Our target is a cyclophilin-like domain-containing protein from Pseudoalteromonas, or possibly one domain of it. The site spans strands and loops, and offers aromatic and aliphatic side chains, acidic groups and exposed backbone.

Here is the target: MHISLTIGETALTGTLLDTPAARDFYAQLPLQVSLSDFAQAEKIADLPKELSLSEAAAGCAGEPGDIAYYAPWGNLAIFYRHTAYAIGLVKLGALTGDLSALLAADGDTMCIRAQ

And here is the starting binder, a nanobody: QLQLVESGGGLVQPGGSLRLSCEASGSDFSLYVMAWYRQAPGKQRELVAWIDAKGKTNYADSVKGRFTISRDNAKNTVYLQMNSLRPEDTAIYYCAADLKSEEGSVIHWGKGTPVTVSS

Backbone model:
């Protein structure tokens, strides 16, 4: 499953895994979300609906480019640095292309669309 | 520093029930995501269930409908009610605690409590 992500005039693309959580995320698109920075490692945004955790691993570490869901807080997370393993962090997919465009983007509103 | 002590394991027949407890000592228990993991001989440690600070739960597919995780923040204790036990539930059960923060997260582990399901 392919998605587009736009922040102002910056355009990014991503590829989602074929998992229940990722399918639930894809089914909510299009979305407009407010980004904030967390821990100098990830951009986070609240999601309007919880994602299914069926078949999900217990957790994972964050890796640069990962698109993930942190179930305990109900947020989307897009990583730009490595983070330690967290219980309840579920990988949804990854950004494709240049991660630095995420960090250079002008604005805090991100629009996410199915491709 | 958070320390975790599990109890309630033992020998039980198939179809039986056990209730595991994990008592935490240290500060900020109510802020942690609490979890039960298990490890059978020759296998990797796997998630059984977690419960977050707000009471949201998640279960491994193999235990859904049979196991219930709960917490009592006044007693600094997390529980695992295990019903309809099967031989494949035989494992050492570990309590775990995780707190995601700006400094990262470190998972605290208990020493484990053994559960054997056998006739």
């Amino acid at each position: 499953m392919h998605i587009s992500l736009t922040i102002g005039e910056t355009a990014l693309t991503g590829t989602l895994l074929d998992t229940p959580a990722a399918r639930d995320f894809y089914a909510q698109l299009p979305l407009q979300v407010s980004l904030s920075d967390f821990a100098q490692a990830e951009k986070i945004a609240d999601l309007p609906k919880e994602l299914s955790l069926s078949e999900a691993a217990a957790g994972c570490a964050g890796e640069p480019g990962d698109i993930a869901y942190y179930a305990p807080w109900g947020n989307l997370a897009i990583f730009y640095r490595h983070t330690a393993y967290a219980i309840g962090l579920v990988k949804l997919g990854a950004l494709t292309g240049d991660l630095s465009a995420l960090l250079a983007a002008d604005g805090d509103t991100m629009c996410i669309r199915a491709q | 520093q958070l320390q975790l002590v599990e109890s309630g394991g033992g020998l039980v027949q198939p179809g039986g029930s056990l209730r595991l407890s994990c008592e935490a000592s240290g500060s900020d228990f109510s802020l942690y995501v609490m979890a039960w993991y298990r490890q059978a001989p020759g296998k990797q440690r796997e998630l059984v269930a977690w419960i977050d600070a707000k009471g949201k739960t998640n279960y491994a597919d193999s235990v859904k409908g049979r196991f219930t995780i709960s917490r009592d923040n006044a007693k600094n204790t997390v529980y695992l009610q295990m019903n309809s036990l099967r031989p494949e539930d035989t494992a050492i059960y570990y309590c775990a605690a995780d707190l995601k923060s700006e400094e990262g997260s470190v998972i605290h582990w208990g020493k484990g409590t053994p559960v054997t399901v056998s006739s």

Numbering runs sequentially along each chain, not by an antibody scheme. Nothing here is measured in a lab: every structure and every effect on binding is a computed prediction. Each mutant is built on the best binder so far, the incumbent, and compared with it.

We begin by changing the binder's Trp50 to Met and Lys100 to Val. Trp50, in CDR2, lies against the target's Leu53, Ala71, Pro72, Ile87 and Gly88. Lys100, in CDR3, rests on the target's Phe38, Tyr70 and Trp73 and forms a salt bridge with Glu42. Should we adopt both, the target is predicted to be held far more weakly. No reliable pose emerges, and we cannot divide the blame.

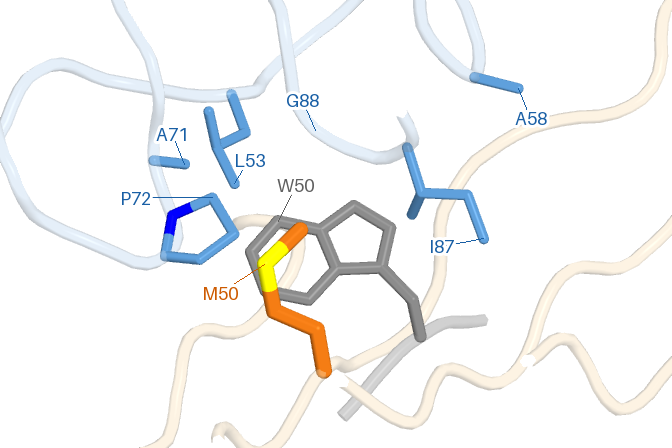
Trp50 to Met, old side chain gray and new orange, with target residues including Leu53, Pro72 and Ile87 in blue. These views use one predicted model apiece and draw its polar contacts as dashes; some don't hold up in repeat predictions, and the text doesn't count them.

Next come Asp52 to Val and Ser105 to Asn. Asp52, in CDR2, touches the target's Pro72, while Ser105, in CDR3, grazes its Ala84, Tyr85 and Ala86. Predicted binding improves over the incumbent, and we keep both. Val52 still meets Pro72, and Asn105 hydrogen-bonds to the Tyr85 backbone. Either that bond or shedding a charge beside proline could help.

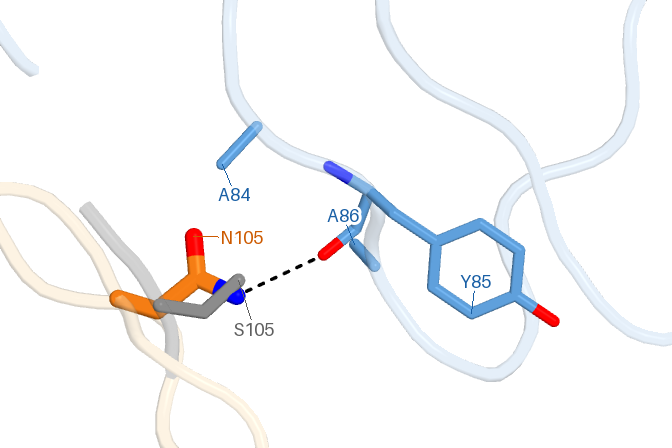
Ser105 to Asn, beside target Ala84, Tyr85 and Ala86.

Now take Asp28 to Gly and Asp98 to Gly. Asp28, in CDR1, has no lasting target contact; Asp98, in CDR3, touches the target's Ile87 and hydrogen-bonds to its backbone. Note that computed affinity improves, so both carry forward. Gly98 only brushes Ile87, but the binder's Val33 settles against it. Binder Asp61 bonds to the target's Glu55 backbone, and Asn105 switches its backbone partner to Ala84. Perhaps removing a charge near Ile87 outweighs the lost bond, though neither mutation is tested alone.

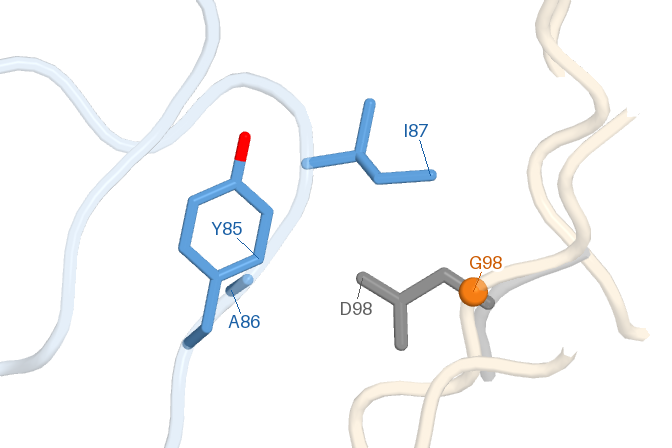
Asp98 to Gly, near target Tyr85, Ala86 and Ile87.

Consider Asn58 to Asp, at a CDR2 position touching the target's Leu53. This mutant shows poorer predicted binding. The contact survives, so the likely cost is placing a charge against a hydrocarbon side chain.

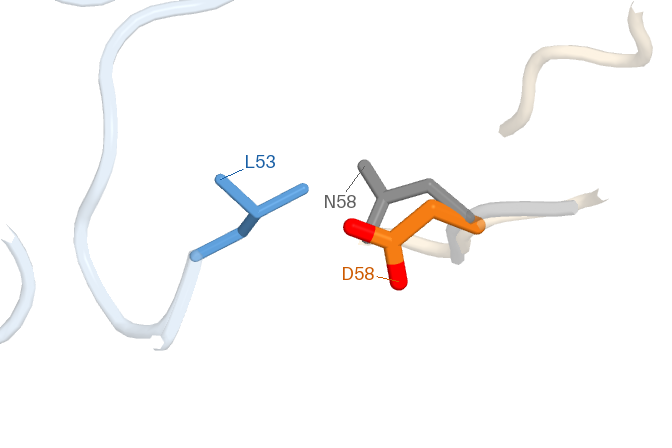
Asn58 to Asp, beside target Leu53.

What about Lys100 to Val alone? The lysine, remember, meets the target's aromatic cluster and Glu42. Applied to the incumbent, this yields a far looser binder in the prediction. Valine still touches the rings, but the salt bridge goes, as do bonds from binder Asp61 and Glu102 to the target backbone. Greasy contact apparently cannot replace lysine's reach and charge.

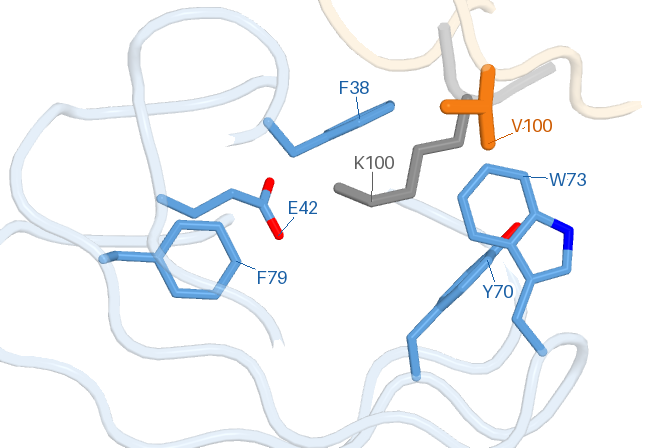
Lys100 to Val, among target Phe38, Glu42, Tyr70 and Trp73.

In CDR2 we change Lys56 to Glu. This lysine pairs with the target's Glu50 and hydrogen-bonds to its Ala71 backbone. Of the two designs, the better predicted binder is the incumbent, by far. Glu56 makes no lasting contact, plausibly repelled by Glu50, and the binder's Val33 and Trp50 come away from target Ile87.

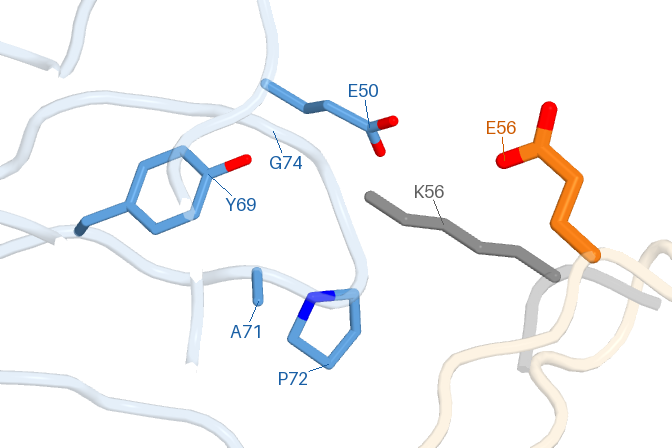
Lys56 to Glu, near target Glu50, Tyr69 and Ala71.

We now pair Val33 to Trp with Glu102 to Val. Val33, in CDR1, sits against the target's Pro72 and Ile87; Glu102, in CDR3, leans on its Phe38 and bonds to the Ala39 backbone. Should both be adopted, the expected hold is much weaker. The complex cannot be modelled with confidence; tryptophan may be too large here, but that is conjecture.

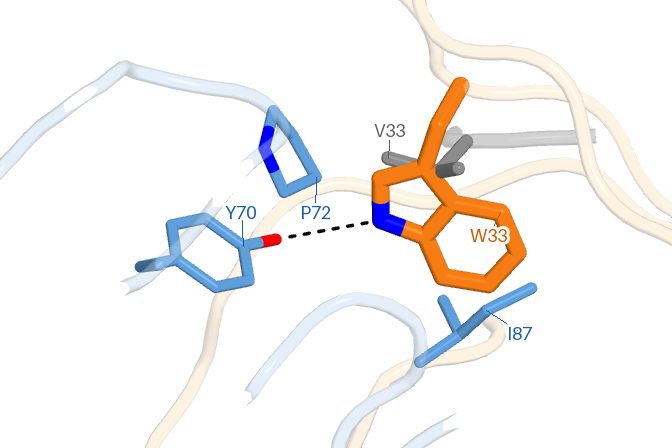
Val33 to Trp, near target Tyr70, Pro72 and Ile87.

Back beside the target's Pro72, we change its neighbour in the binder, Val52, to Ser. Modelled binding improves over the incumbent, and serine stays. It keeps the proline contact, while the binder's Lys56 gains a hydrogen bond to target Tyr69 and packing against Ala71, although the Asp61 bond goes. A small polar neighbour may let that lysine seat better.

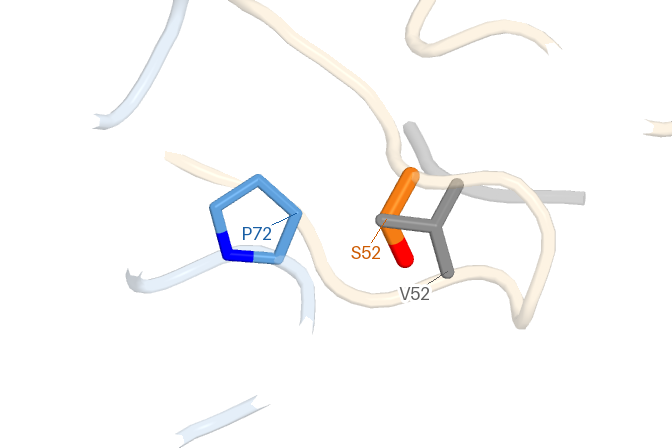
Val52 to Ser, beside target Pro72.

Next are Asn58 to Thr and Lys100 to Leu, replacing the partners of the target's Leu53 and of its aromatic cluster and Glu42. Notice that predicted affinity weakens. Thr58 leaves Leu53, as does binder Trp50, and Leu100 keeps the rings without the salt bridge. Either mutation could be responsible.

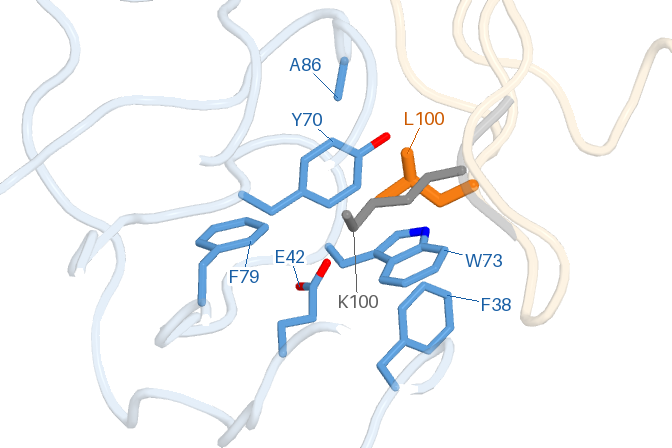
Lys100 to Leu, among target Phe38, Glu42, Tyr70 and Trp73.

Within CDR3, take Ser101 to Met and Asn105 to Trp. Ser101 skims the target's Phe38 and Ala39; Asn105 touches its Ala84 and bonds to that backbone. This mutant shows much poorer computed binding. Met101 remains peripheral, while Trp105 trades Ala84 for the target's Glu42, Phe79, Ala86 and Leu89. Binder Lys56 also loses its Tyr69 bond. The added packing seems a poor substitute for those hydrogen bonds.

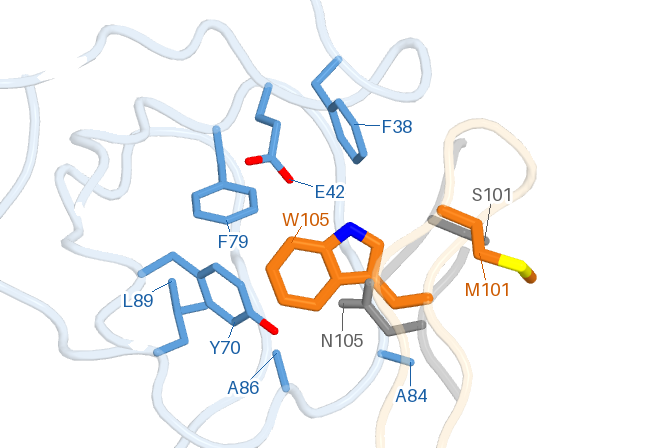
Asn105 to Trp and Ser101 to Met, with target Phe38, Glu42, Phe79 and Ala84.

Now we combine Ala35 to Val with Lys100 to Met. Ala35, in CDR1, touches the target's Ile87, and Lys100 meets the rings and Glu42. Together they yield a binder predicted to be far looser. Val35 keeps Ile87, but binder Val33 loses it, and framework Tyr37 loses a hydrogen bond to target Tyr85. Met100 touches the rings but carries no charge. Crowding and the missing salt bridge may both contribute.

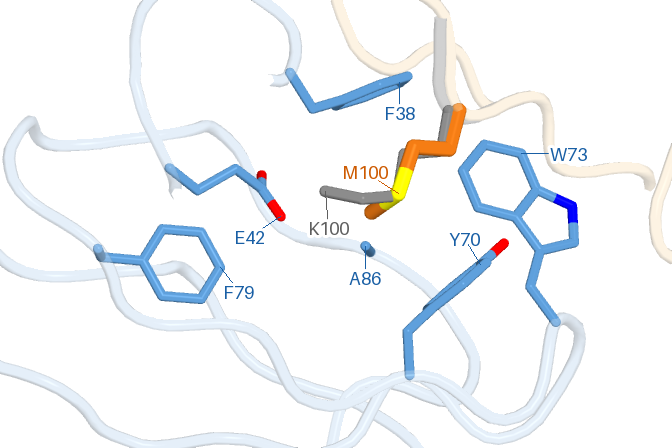
Lys100 to Met, among target Phe38, Glu42, Tyr70 and Trp73.

Here is Asn58 to Asp with Glu102 to Ala. Asn58 contacts the target's Leu53, and Glu102 its Phe38 and Ala39 backbone. Between mutant and incumbent, the better modelled binder is the incumbent. Asp58 stays on Leu53, while Ala102 hardly reaches its partners. Since Asp58 is unfavorable alone, the alanine's share is unclear.

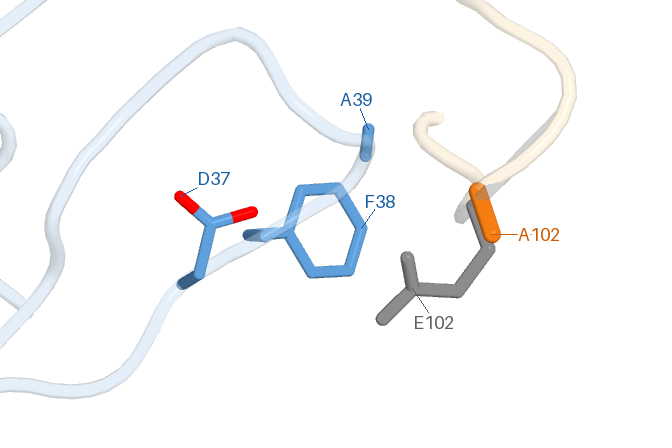
Glu102 to Ala, beside target Asp37, Phe38 and Ala39.

Take Gly98 to Ile and Ser101 to Ala. Both old residues touch the target lightly, Gly98 at Ile87 and Ser101 at Phe38 and Ala39. Should we adopt these, the predicted grip is far weaker. Ile98 now presses on Ile87, but the binder's Val33 and Ala35 lose it, and Tyr37 loses its bond to target Tyr85. Bulk at 98 may displace better contacts.

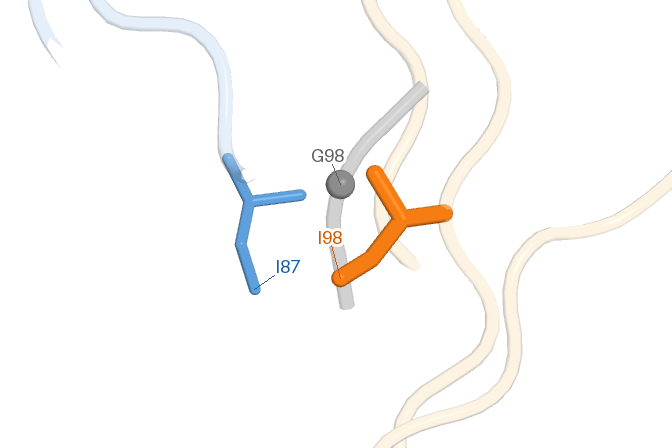
Gly98 to Ile, beside target Ile87.

Then we have Ser101 to Thr and Glu103 to Asp. Ser101 grazes the target's Phe38 and Ala39, and Glu103 has no stable partner. Computed binding holds about steady, and the incumbent stays. Thr101 still only grazes and Asp103 remains free, suggesting that these peripheral positions tolerate conservative changes.

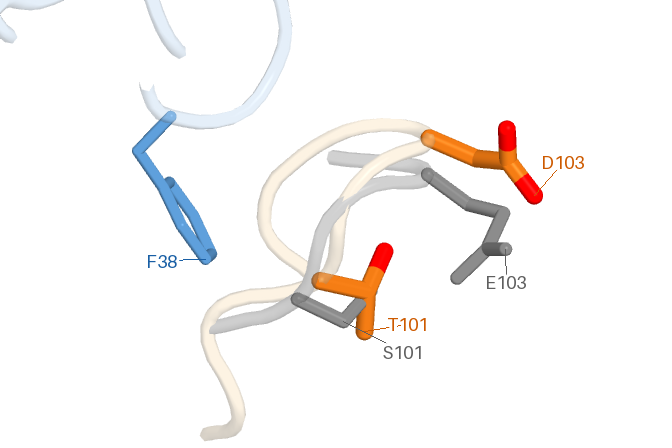
Ser101 to Thr and Glu103 to Asp, with target Phe38.

Consider Val33 to Ala with Glu102 to Met. Val33 contacts the target's Pro72 and Ile87, and Glu102 its Phe38 and Ala39. Note that expected affinity falls sharply. Ala33 loses Pro72 and scarcely reaches Ile87, while Met102 touches both its partners without the backbone bond. Either loss might matter.

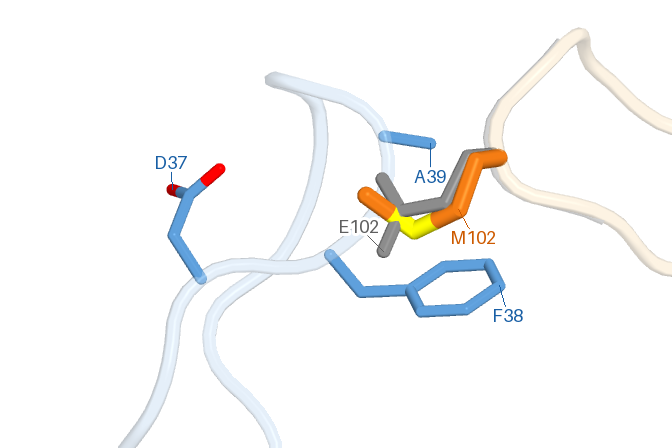
Glu102 to Met, beside target Asp37, Phe38 and Ala39.

Now come Lys100 to Leu and Asn105 to Phe, where lysine engages the target's rings and Glu42, and asparagine its Ala84. The mutant shows far poorer predicted binding. Leu100 keeps the rings, and Phe105 lies against the target's Tyr70, Ala86 and Ile87. That packing probably cannot repay the lost salt bridge and backbone bond.

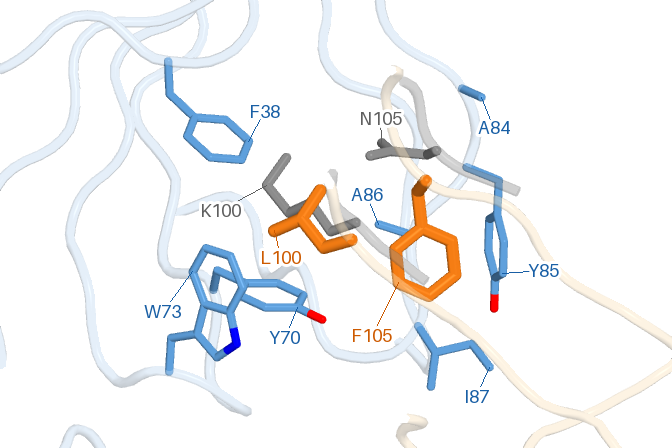
Lys100 to Leu and Asn105 to Phe, with target Phe38, Tyr70, Trp73, Ala84 and Ile87.

In CDR2, we change Trp50 to Arg and Ser52 to His. Trp50 spans the target's nonpolar patch around Leu53, Pro72 and Ile87, and Ser52 touches that proline. Applied together, these yield a much looser binder by computation. No trustworthy pose is available to explain it, though charge and crowding on this patch are plausible causes.

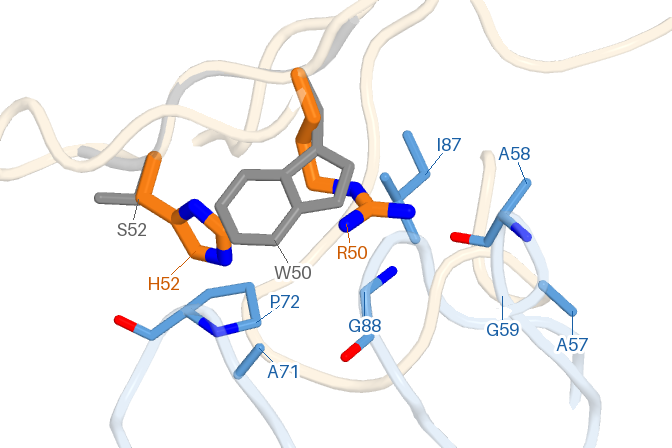
Trp50 to Arg and Ser52 to His, laid onto the incumbent's pose, near target Ala58, Ala71, Pro72 and Ile87.

We turn to Ser52 to Gly and Lys56 to Tyr. Ser52 meets the target's Pro72, and Lys56 its Glu50, Tyr69 and Ala71. Of the two designs, the incumbent is predicted to bind far better. Gly52 loses contact, and Tyr56 rests against Glu50, Ala71 and Pro72 without the salt bridge or hydrogen bonds. That fits a need for lysine, although glycine may contribute.

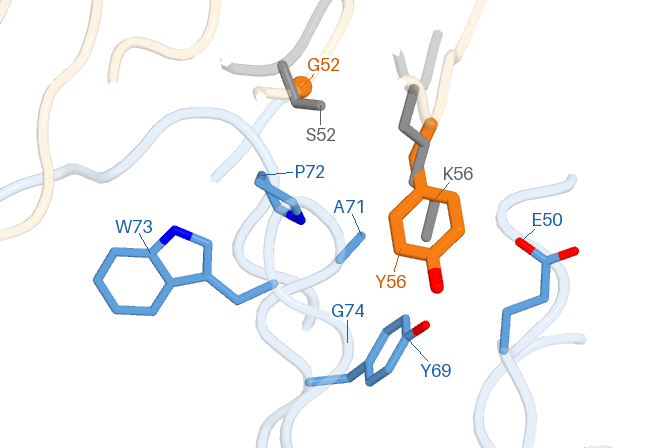
Lys56 to Tyr and Ser52 to Gly, near target Glu50, Tyr69, Ala71 and Pro72.

The best design overall therefore carries Asp28 to Gly, Asp52 to Ser, Asp98 to Gly and Ser105 to Asn. It is predicted to bind far better than the start, with a confidently modelled interface.

Its sequence is: QLQLVESGGGLVQPGGSLRLSCEASGSGFSLYVMAWYRQAPGKQRELVAWISAKGKTNYADSVKGRFTISRDNAKNTVYLQMNSLRPEDTAIYYCAAGLKSEEGNVIHWGKGTPVTVSS

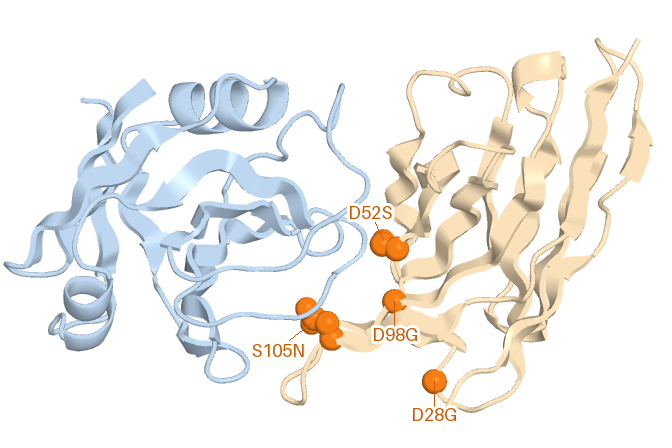
The whole final complex, target pale blue and binder pale orange, with side chains that differ from the start as orange spheres.

So what does this target want? Most clearly, the predictions favor lysines at binder positions 56 and 100, pairing with the target's Glu50 and Glu42, with Lys100 also lying along the aromatic cluster. They favor a small neutral serine at 52 and asparagine over aspartate at 58.

On the less direct evidence of paired mutations, they favor a broad tryptophan at 50 and a compact valine at 33 against the target's Pro72 and Ile87, with alanine at 35 and glycine at 98 leaving room. They also favor the binder's Glu102 and Asn105, polar side chains that hydrogen-bond to the target backbone. What they discourage is acid facing the target's Leu53 or Glu50, extra bulk around its Ile87, and trading salt bridges or backbone bonds for hydrophobic contact alone.